Editing a nanobody against a HicA family toxin

The target is a bacterial addiction module toxin of the HicA family.

Target sequence: MSKLPIIKARQLFKVLKLLGFTQTHGKGSHFFFAHPDGRTTVVPVHPKEDIGKGLLRAILRDIEISVDRLNDLLKSKL

Starting nanobody, numbered sequentially along its chain: QVQLQESGGGLVQAGGSLRLSCAASGRTISNYAVGWFRQAPGKEREFVATVLGSDDFTVYADFVKGRFTLSRDNAKNMVYLQMNSLKPEDTAVYYCGAKEVEDEYDYGGRLDYWGQGTQVTVSS

The two are predicted to dock like this:
């Protein structure tokens, strides 16, 4: 099992955009993303703050990517 | 299993209004995230609005700019999209989709259940 990285929300935003998600401004500090195929997720974390592990796992589940895939995308100079 | 049926589409002049309805059956929608997407001919499907289950948290696409209002009536098992100040670029087939919300971090995911869509045509 690959190790879940510690990343800031801003890094996750870049990954979401690479995967084809479009960012929209939600209400307050909720950052909402939607994909044309109907996948959505919310990142309720300030861009400069670390994402908690439980929340990150939930987001990866929403967007249907593995920890390995996330780590690969992070290595591609995000 | 939940089944969804959209209604309320039609032809309307620019500046006009329509209310779309998403009727759910089979299950109550109170524990579902329900969203609206739209697709114009030759274009990719795009997000319009969503309401999350237990706390009625709503999110709108940036292009909505306050023109659309999403609401839920759990007693009638309905979700509504009130569309005001319609523009020709709002012309599309509008789909409602739903996903069961399973825990407190389950804000999104793939909408598993979809209606057949309702056509909205806005003439200039």
């Amino acid at each position: 099992m690959s190790k879940l990285p510690i990343i800031k929300a801003r890094q996750l935003f870049k990954v979401l955009k690479l995967l084809g998600f479009t960012q929209t401004h939600g209400k307050g500090s909720h950052f909402f993303f939607a994909h044309p195929d109907g996948r959505t997720t919310v990142v309720p974390v300030h861009p400069k703050e670390d994402i908690g592990k439980g929340l990150l796992r939930a987001i990866l589940r929403d967007i249907e990517i593995s920890v390995d895939r996330l780590n690969d995308l992070l290595k591609s100079k995000l | 299993q939940v089944q969804l049926q959209e209604s309320g589409g039609g032809l309307v002049q620019a500046g006009g209004s329509l209310r779309l309805s998403c009727a759910a059956s089979g299950r109550t929608i109170s524990n579902y995230a329900v969203g609206w997407f739209r697709q114009a001919p030759g274009k990719e499907r795009e997000f319009v609005a969503t309401v999350l289950g237990s706390d009625d948290f709503t999110v709108y696409a940036d292009f909505v700019k306050g023109r659309f209002t999403l609401s839920r009536d759990n007693a009638k098992n309905m979700v509504y999209l009130q569309m005001n100040s319609l523009k020709p670029e709002d012309t599309a087939v509008y789909y409602c989709g739903a996903k069961e919300v399973e825990d407190e971090y389950d804000y999104g995911g793939r909408l598993d259940y979809w209606g057949q869509g309702t056509q909205v045509t806005v003439s200039s």

All structures and effects on binding here are computed, so treat them as plausible estimates rather than measurements.

The first mutant makes two edits in the nanobody's CDR3, D to Y at position 103 and G to N at position 109. The predicted effect is strongly negative against the starting design, which remains our baseline. There, D103 forms a salt bridge with target R61, and G109 makes a backbone-to-backbone hydrogen bond with T40 in a target strand. The mutant cannot be placed reliably on the target, and either edit could be responsible.

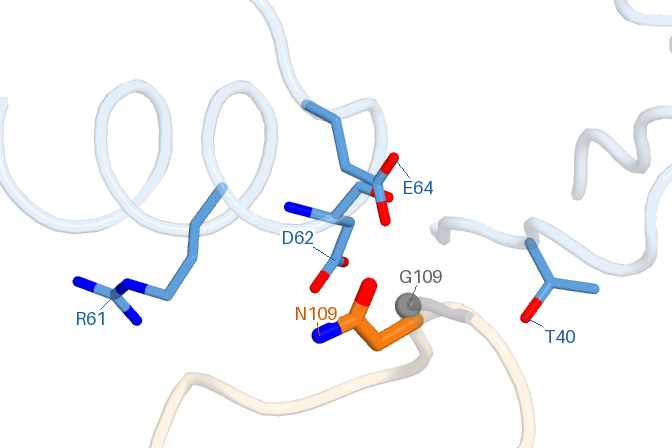
G to N at position 109 with target T40, R61, D62 and E64, showing the old side chain in gray, the new one in orange and the target in blue. Here and below, any dashes link polar atoms that lie close in one sampled model; the text counts only contacts that most of the models share.

Now take G to K at position 109 alone. The predicted effect is negative, and the binding position is again uncertain. Glycine lets a backbone come close to its partner and adopt angles that other residues resist, and the bond to target T40 may depend on either property.

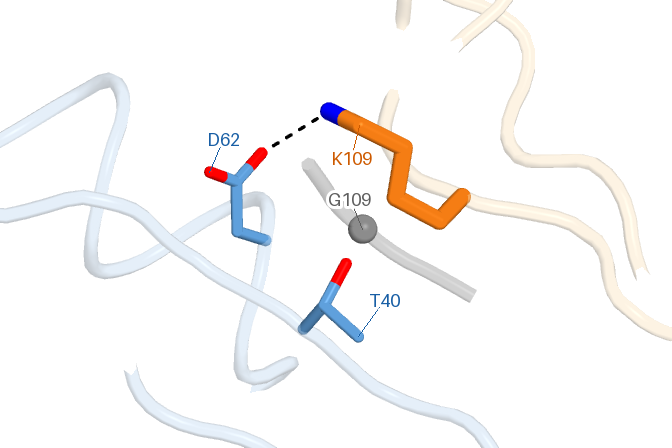
G to K at position 109, with target T40 and D62.

Pairing Y to F at position 107 with G to V at position 109 also has a negative predicted effect. Nanobody Y107 rests against target V42, and phenylalanine keeps the ring for such a contact. No dependable arrangement emerges, however, and the loss of glycine prevents us from judging the phenylalanine separately.

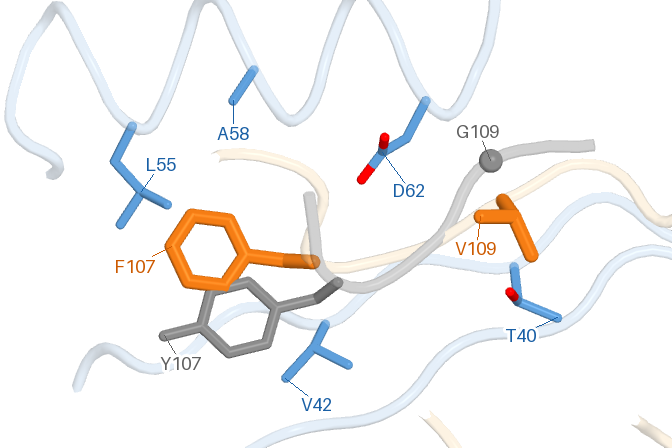
G to V at position 109 and Y to F at position 107, with target T40, V42, L55, A58 and D62.

For G to E at position 108, the predicted effect is strongly negative. This CDR3 glycine only grazes target T40, T41 and D62, and the mutant has no clear docking position. A long acidic side chain may be hard to fit beside the target's acidic D62.

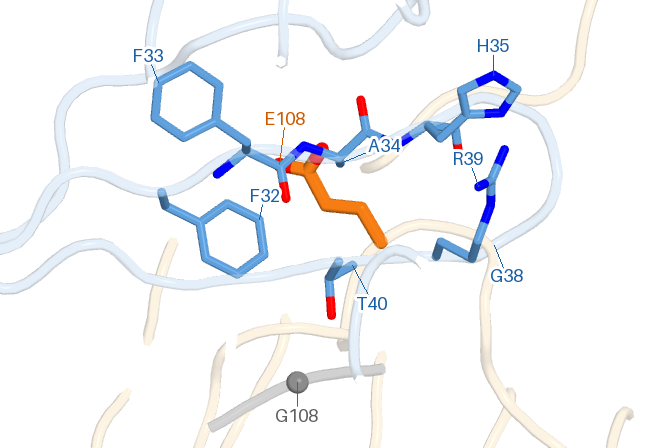
G to E at position 108, overlaid on the earlier design's pose, with target F32 to H35 and G38 to T40.

The next mutant has G to Q at position 109, and its predicted effect is strongly negative. The complex becomes too uncertain to trace the backbone bond to target T40. Since neutral glutamine fares poorly as well as charged lysine, the likely problem is having a side chain here at all.

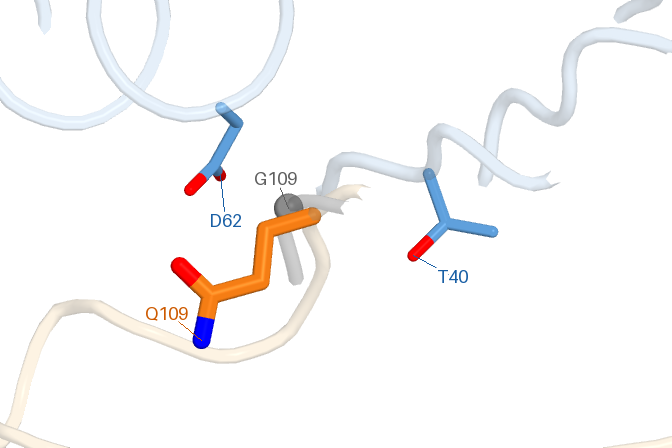
G to Q at position 109, with target T40 and D62.

Combining Y to K at position 107 with R to Y at position 110 gives a large negative predicted effect. In the baseline, CDR3 residue R110 lies against target R39, despite their shared charge, and forms salt bridges with target loop residues D37 and E64. Tyrosine cannot make those bridges, while lysine at 107 removes the ring next to target V42. Either loss might explain why no reliable complex is found.

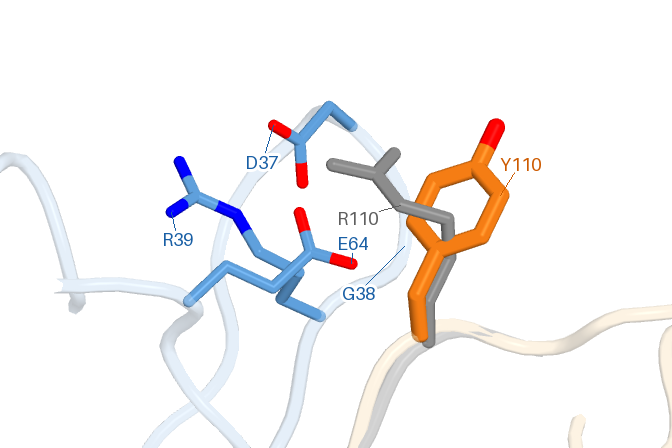
R to Y at position 110, with target D37, G38, R39 and E64.

With L to W at position 111, the predicted effect is negative. The backbone of this CDR3 leucine hydrogen-bonds to the backbone of target G38. Tryptophan instead presses against target T40 and hydrogen-bonds to it, while the nanobody's framework residue F37 loses contact with G38. The new contacts apparently do not repay the disturbance at G38.

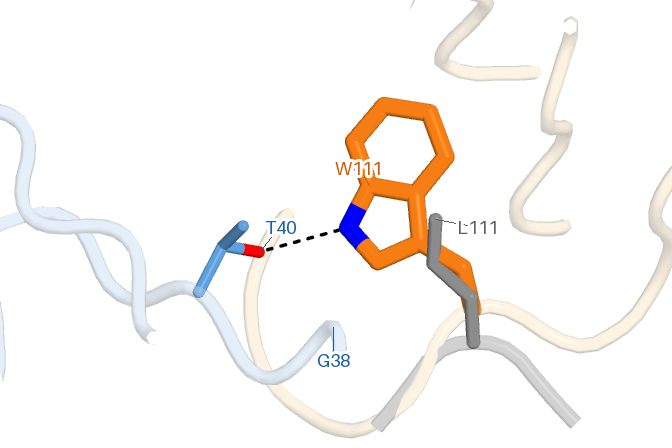
L to W at position 111, with target G38 and T40.

In CDR2, we try F to Y at position 57 and V to D at position 59. The predicted effect is negative. Position 57 gives up its contact with target K27 and only brushes H30. The new aspartate still meets target F32, as valine did, and adds contact with H25 and hydrogen bonds to T24 and the G26 backbone.

Nearby, nanobody F47 and Y60 gain contacts with target T24 and H25 respectively, but nanobody D62 loses a hydrogen bond to T24. More contacts need not mean a better design: placing a charge against an aromatic ring may be costly, although the two edits cannot be separated.

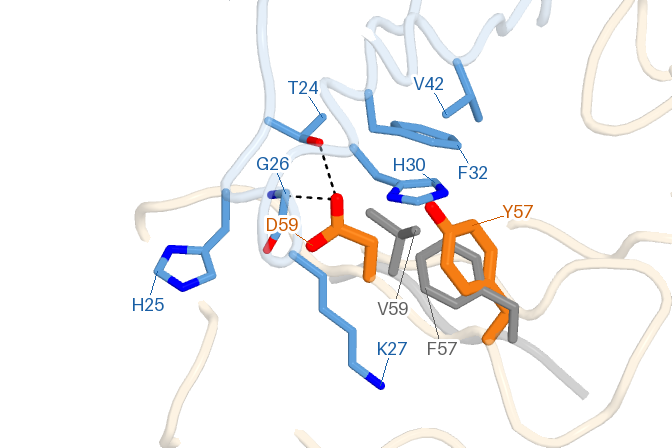
V to D at position 59 and F to Y at position 57, with target T24 to K27, H30, F32 and V42.

Another mutant joins V to L at position 59 with R to Q at position 110. Its predicted effect is strongly negative, and its placement is unresolved. Leucine keeps a hydrophobic group available for target F32, whereas glutamine lacks the charge to pair with target D37 and E64. That makes the lost arginine a reasonable suspect, though unproven.

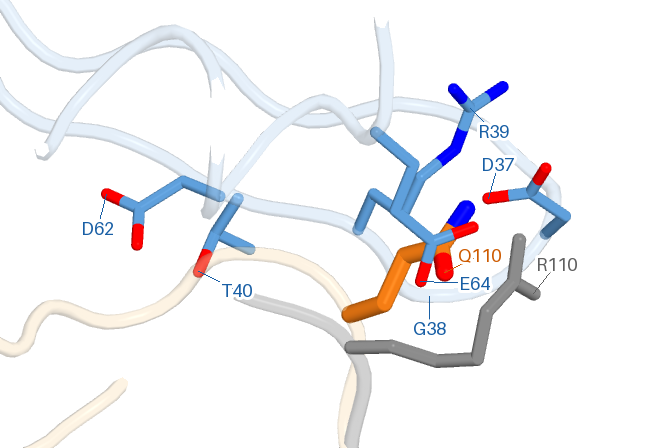
R to Q at position 110, overlaid on the earlier design's pose, with target D37 to T40, D62 and E64.

For D to Y at position 106, the predicted effect is positive. The original CDR3 aspartate sits near target D62, one negative charge beside another. Tyrosine lies against target L55 and A58 and hydrogen-bonds to the backbone of G54 and L55. Relief of repulsion and the added contacts probably both help, and this mutant becomes the baseline.

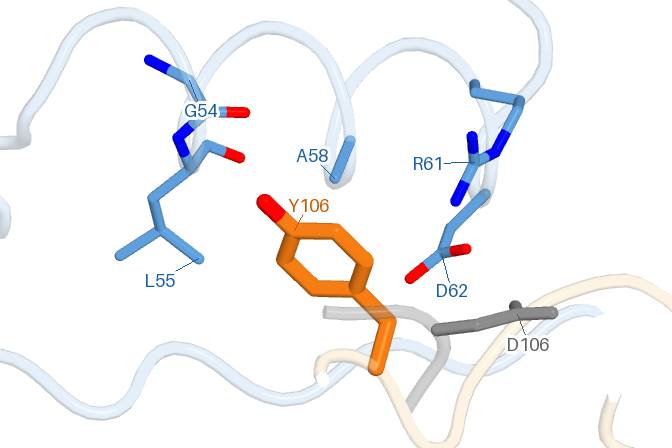
D to Y at position 106, with target G54, L55, A58, R61 and D62.

On that baseline, Y to L at position 105 with L to Y at position 111 has a neutral predicted effect. Position 105, in CDR3, no longer rests on target L55 and A58. Y111 keeps the backbone bond to target G38 and adds contact with T40. Nanobody R110 gains a hydrogen bond to the target's D37 backbone, while framework W114 loses contact with G38. Gains and losses may cancel, and neither edit is kept.

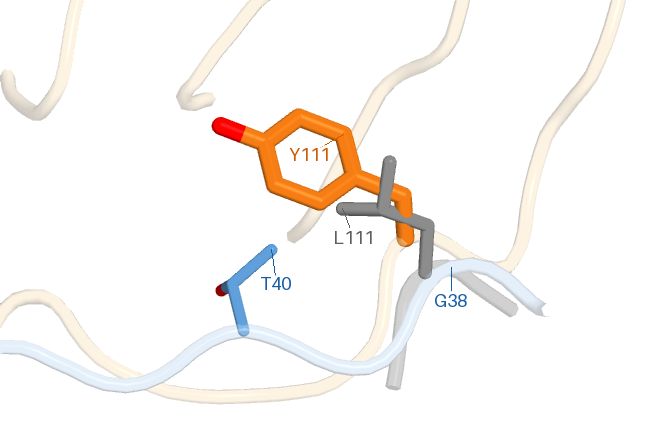
L to Y at position 111, with target G38 and T40.

The predicted effect of Y to F at position 105 with L to M at position 111 is also neutral. Phenylalanine makes no consistent contact with the target, while methionine preserves the backbone bond to target G38 and settles against that residue. The contacts of nanobody Y105 therefore seem dispensable in these combinations. The baseline stays.

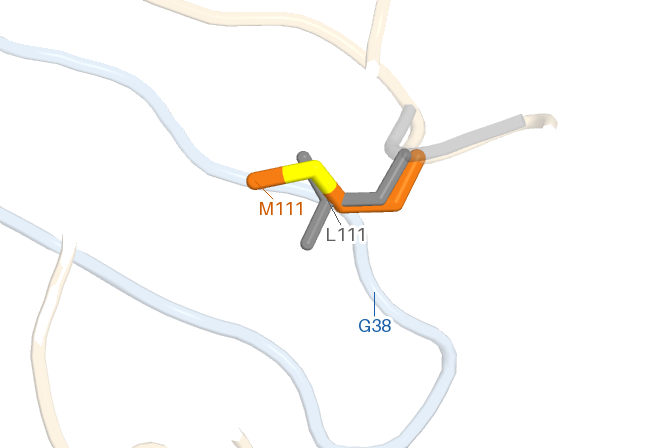
L to M at position 111, with target G38.

Next come G to H at position 108 and G to H at position 109. Together their predicted effect is strongly negative, with no trustworthy complex to inspect. Two rings now stand where the loop had no side chains, plausibly crowding the approach that lets the G109 backbone bond to target T40.

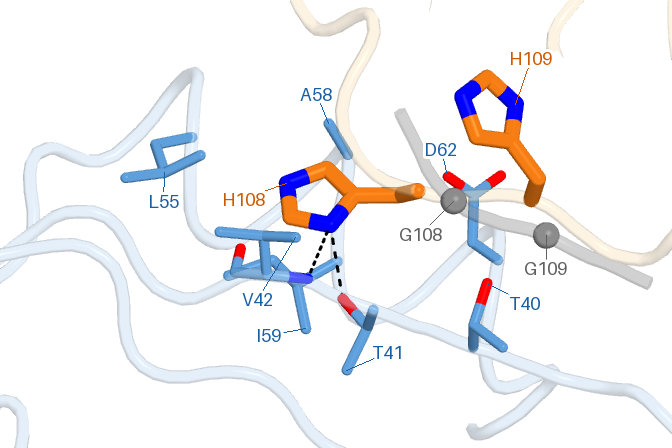
G to H at positions 108 and 109, with target T40 to V42, L55, A58, I59 and D62.

A mutant with T to R at position 50 and Y to T at position 106 shows a large negative predicted effect. In CDR2, position 50 trades contact with target F32 for a hydrogen bond to T40. Threonine at 106 loses the tyrosine's contacts with target G54, L55 and A58 and only skims R61. Nanobody R110 gains a bond to the target's D37 backbone, but both L111 and W114 lose their hold on target G38. The damage is spread out and cannot be assigned to one edit.

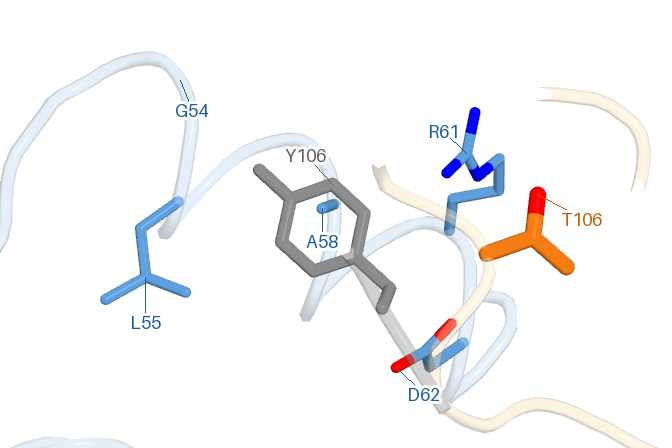
Y to T at position 106, with target G54, L55, A58, R61 and D62.

With G to W at position 53 and E to D at position 104, the predicted effect is positive. Position 53, in CDR2, has no persistent target contact before or after. In CDR3, D104 forms a salt bridge with R61 on a target helix, which the longer glutamate did not, and framework D62 gains a hydrogen bond to target H25. The bridge is an appealing explanation, but the tryptophan could be acting indirectly. Both edits enter the baseline.

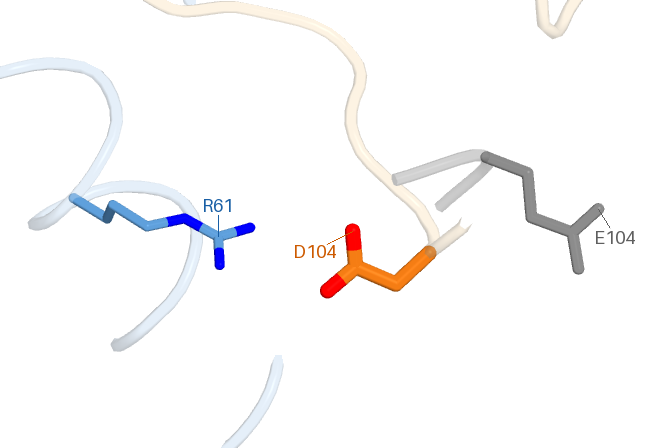
E to D at position 104, with the old binder overlaid on the new pose and target R61 drawn.

Tested alone on this baseline, L to M at position 111 has a negative predicted effect. The backbone bond to target G38 fades to a faint touch. Although nanobody D56 gains a backbone hydrogen bond to target K27, nanobody D62, D104 and Y107 lose their links to target H25, R61 and V42 respectively. Methionine was tolerated when the G38 bond survived, so its effect seems to depend on the surrounding sequence.

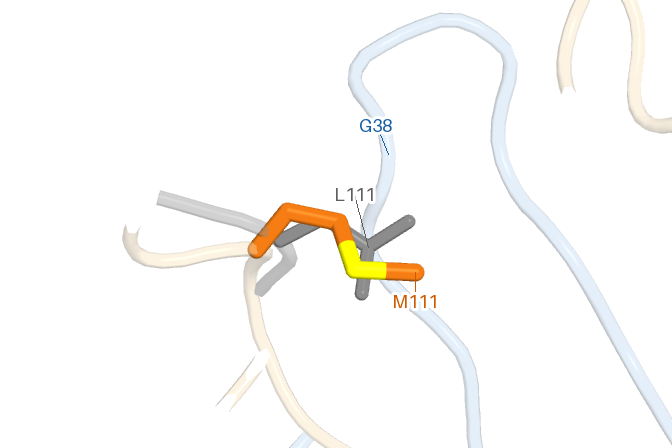
L to M at position 111, with target G38.

For L to F at position 52 with G to T at position 108, the predicted effect is neutral. In CDR2, phenylalanine makes fuller contact with target F32 than leucine did. T108 fits against target T40, T41 and V42 and hydrogen-bonds to target D62, so position 108 can accept a small polar side chain, at least in this pair. The nanobody loses the D104 salt bridge and the Y107 contact with target V42, perhaps offsetting the gains, and the baseline stays.

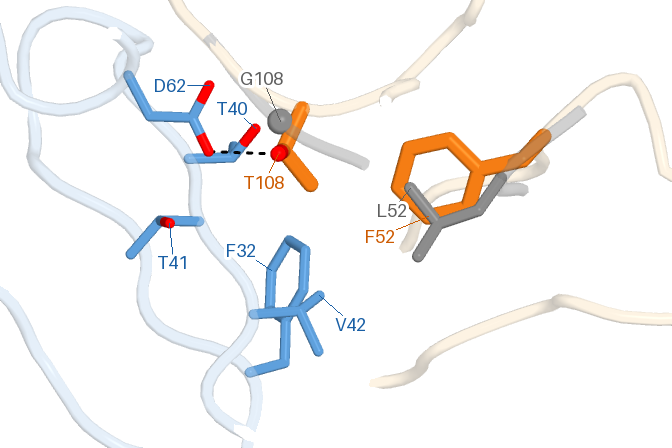
G to T at position 108 and L to F at position 52, with target F32, T40 to V42 and D62.

The best design therefore carries G to W at position 53, E to D at position 104 and D to Y at position 106. Their combined predicted effect is strongly positive relative to the start, with moderate confidence in the interface. The contacts first seen for Y106 are not evident in this final model, so their role remains uncertain.

Final sequence: QVQLQESGGGLVQAGGSLRLSCAASGRTISNYAVGWFRQAPGKEREFVATVLWSDDFTVYADFVKGRFTLSRDNAKNMVYLQMNSLKPEDTAVYYCGAKEVEDDYYYGGRLDYWGQGTQVTVSS

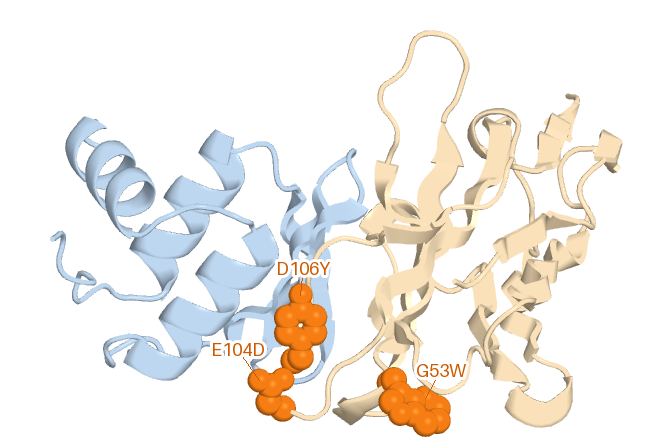
The final complex, with the target in pale blue, the nanobody in pale orange and the changed side chains as orange spheres.

The predictions favor a CDR3 that holds its backbone against the target strand at G38 and T40. That means glycine at nanobody position 109 and preferably leucine at 111. Around them, the favored design has an aromatic residue at 107 against target V42 and arginine at 110 between D37 and E64, though neither position was varied alone. It also has a short acidic side chain at 104 for target R61, and tyrosine in place of an acid at 106.

Outside CDR3, nanobody F47, T50 and V59 cover target F32 with uncharged side chains. Y60 and D62 hydrogen-bond to the target's T24 and H25 stretch, while F37 and W114 rest against target G38 and E44 against P36. The predictions argue against any side chain at 109, an acid at 106 or 108 near target D62, and edits that gain local contacts at the expense of the backbone bond to G38.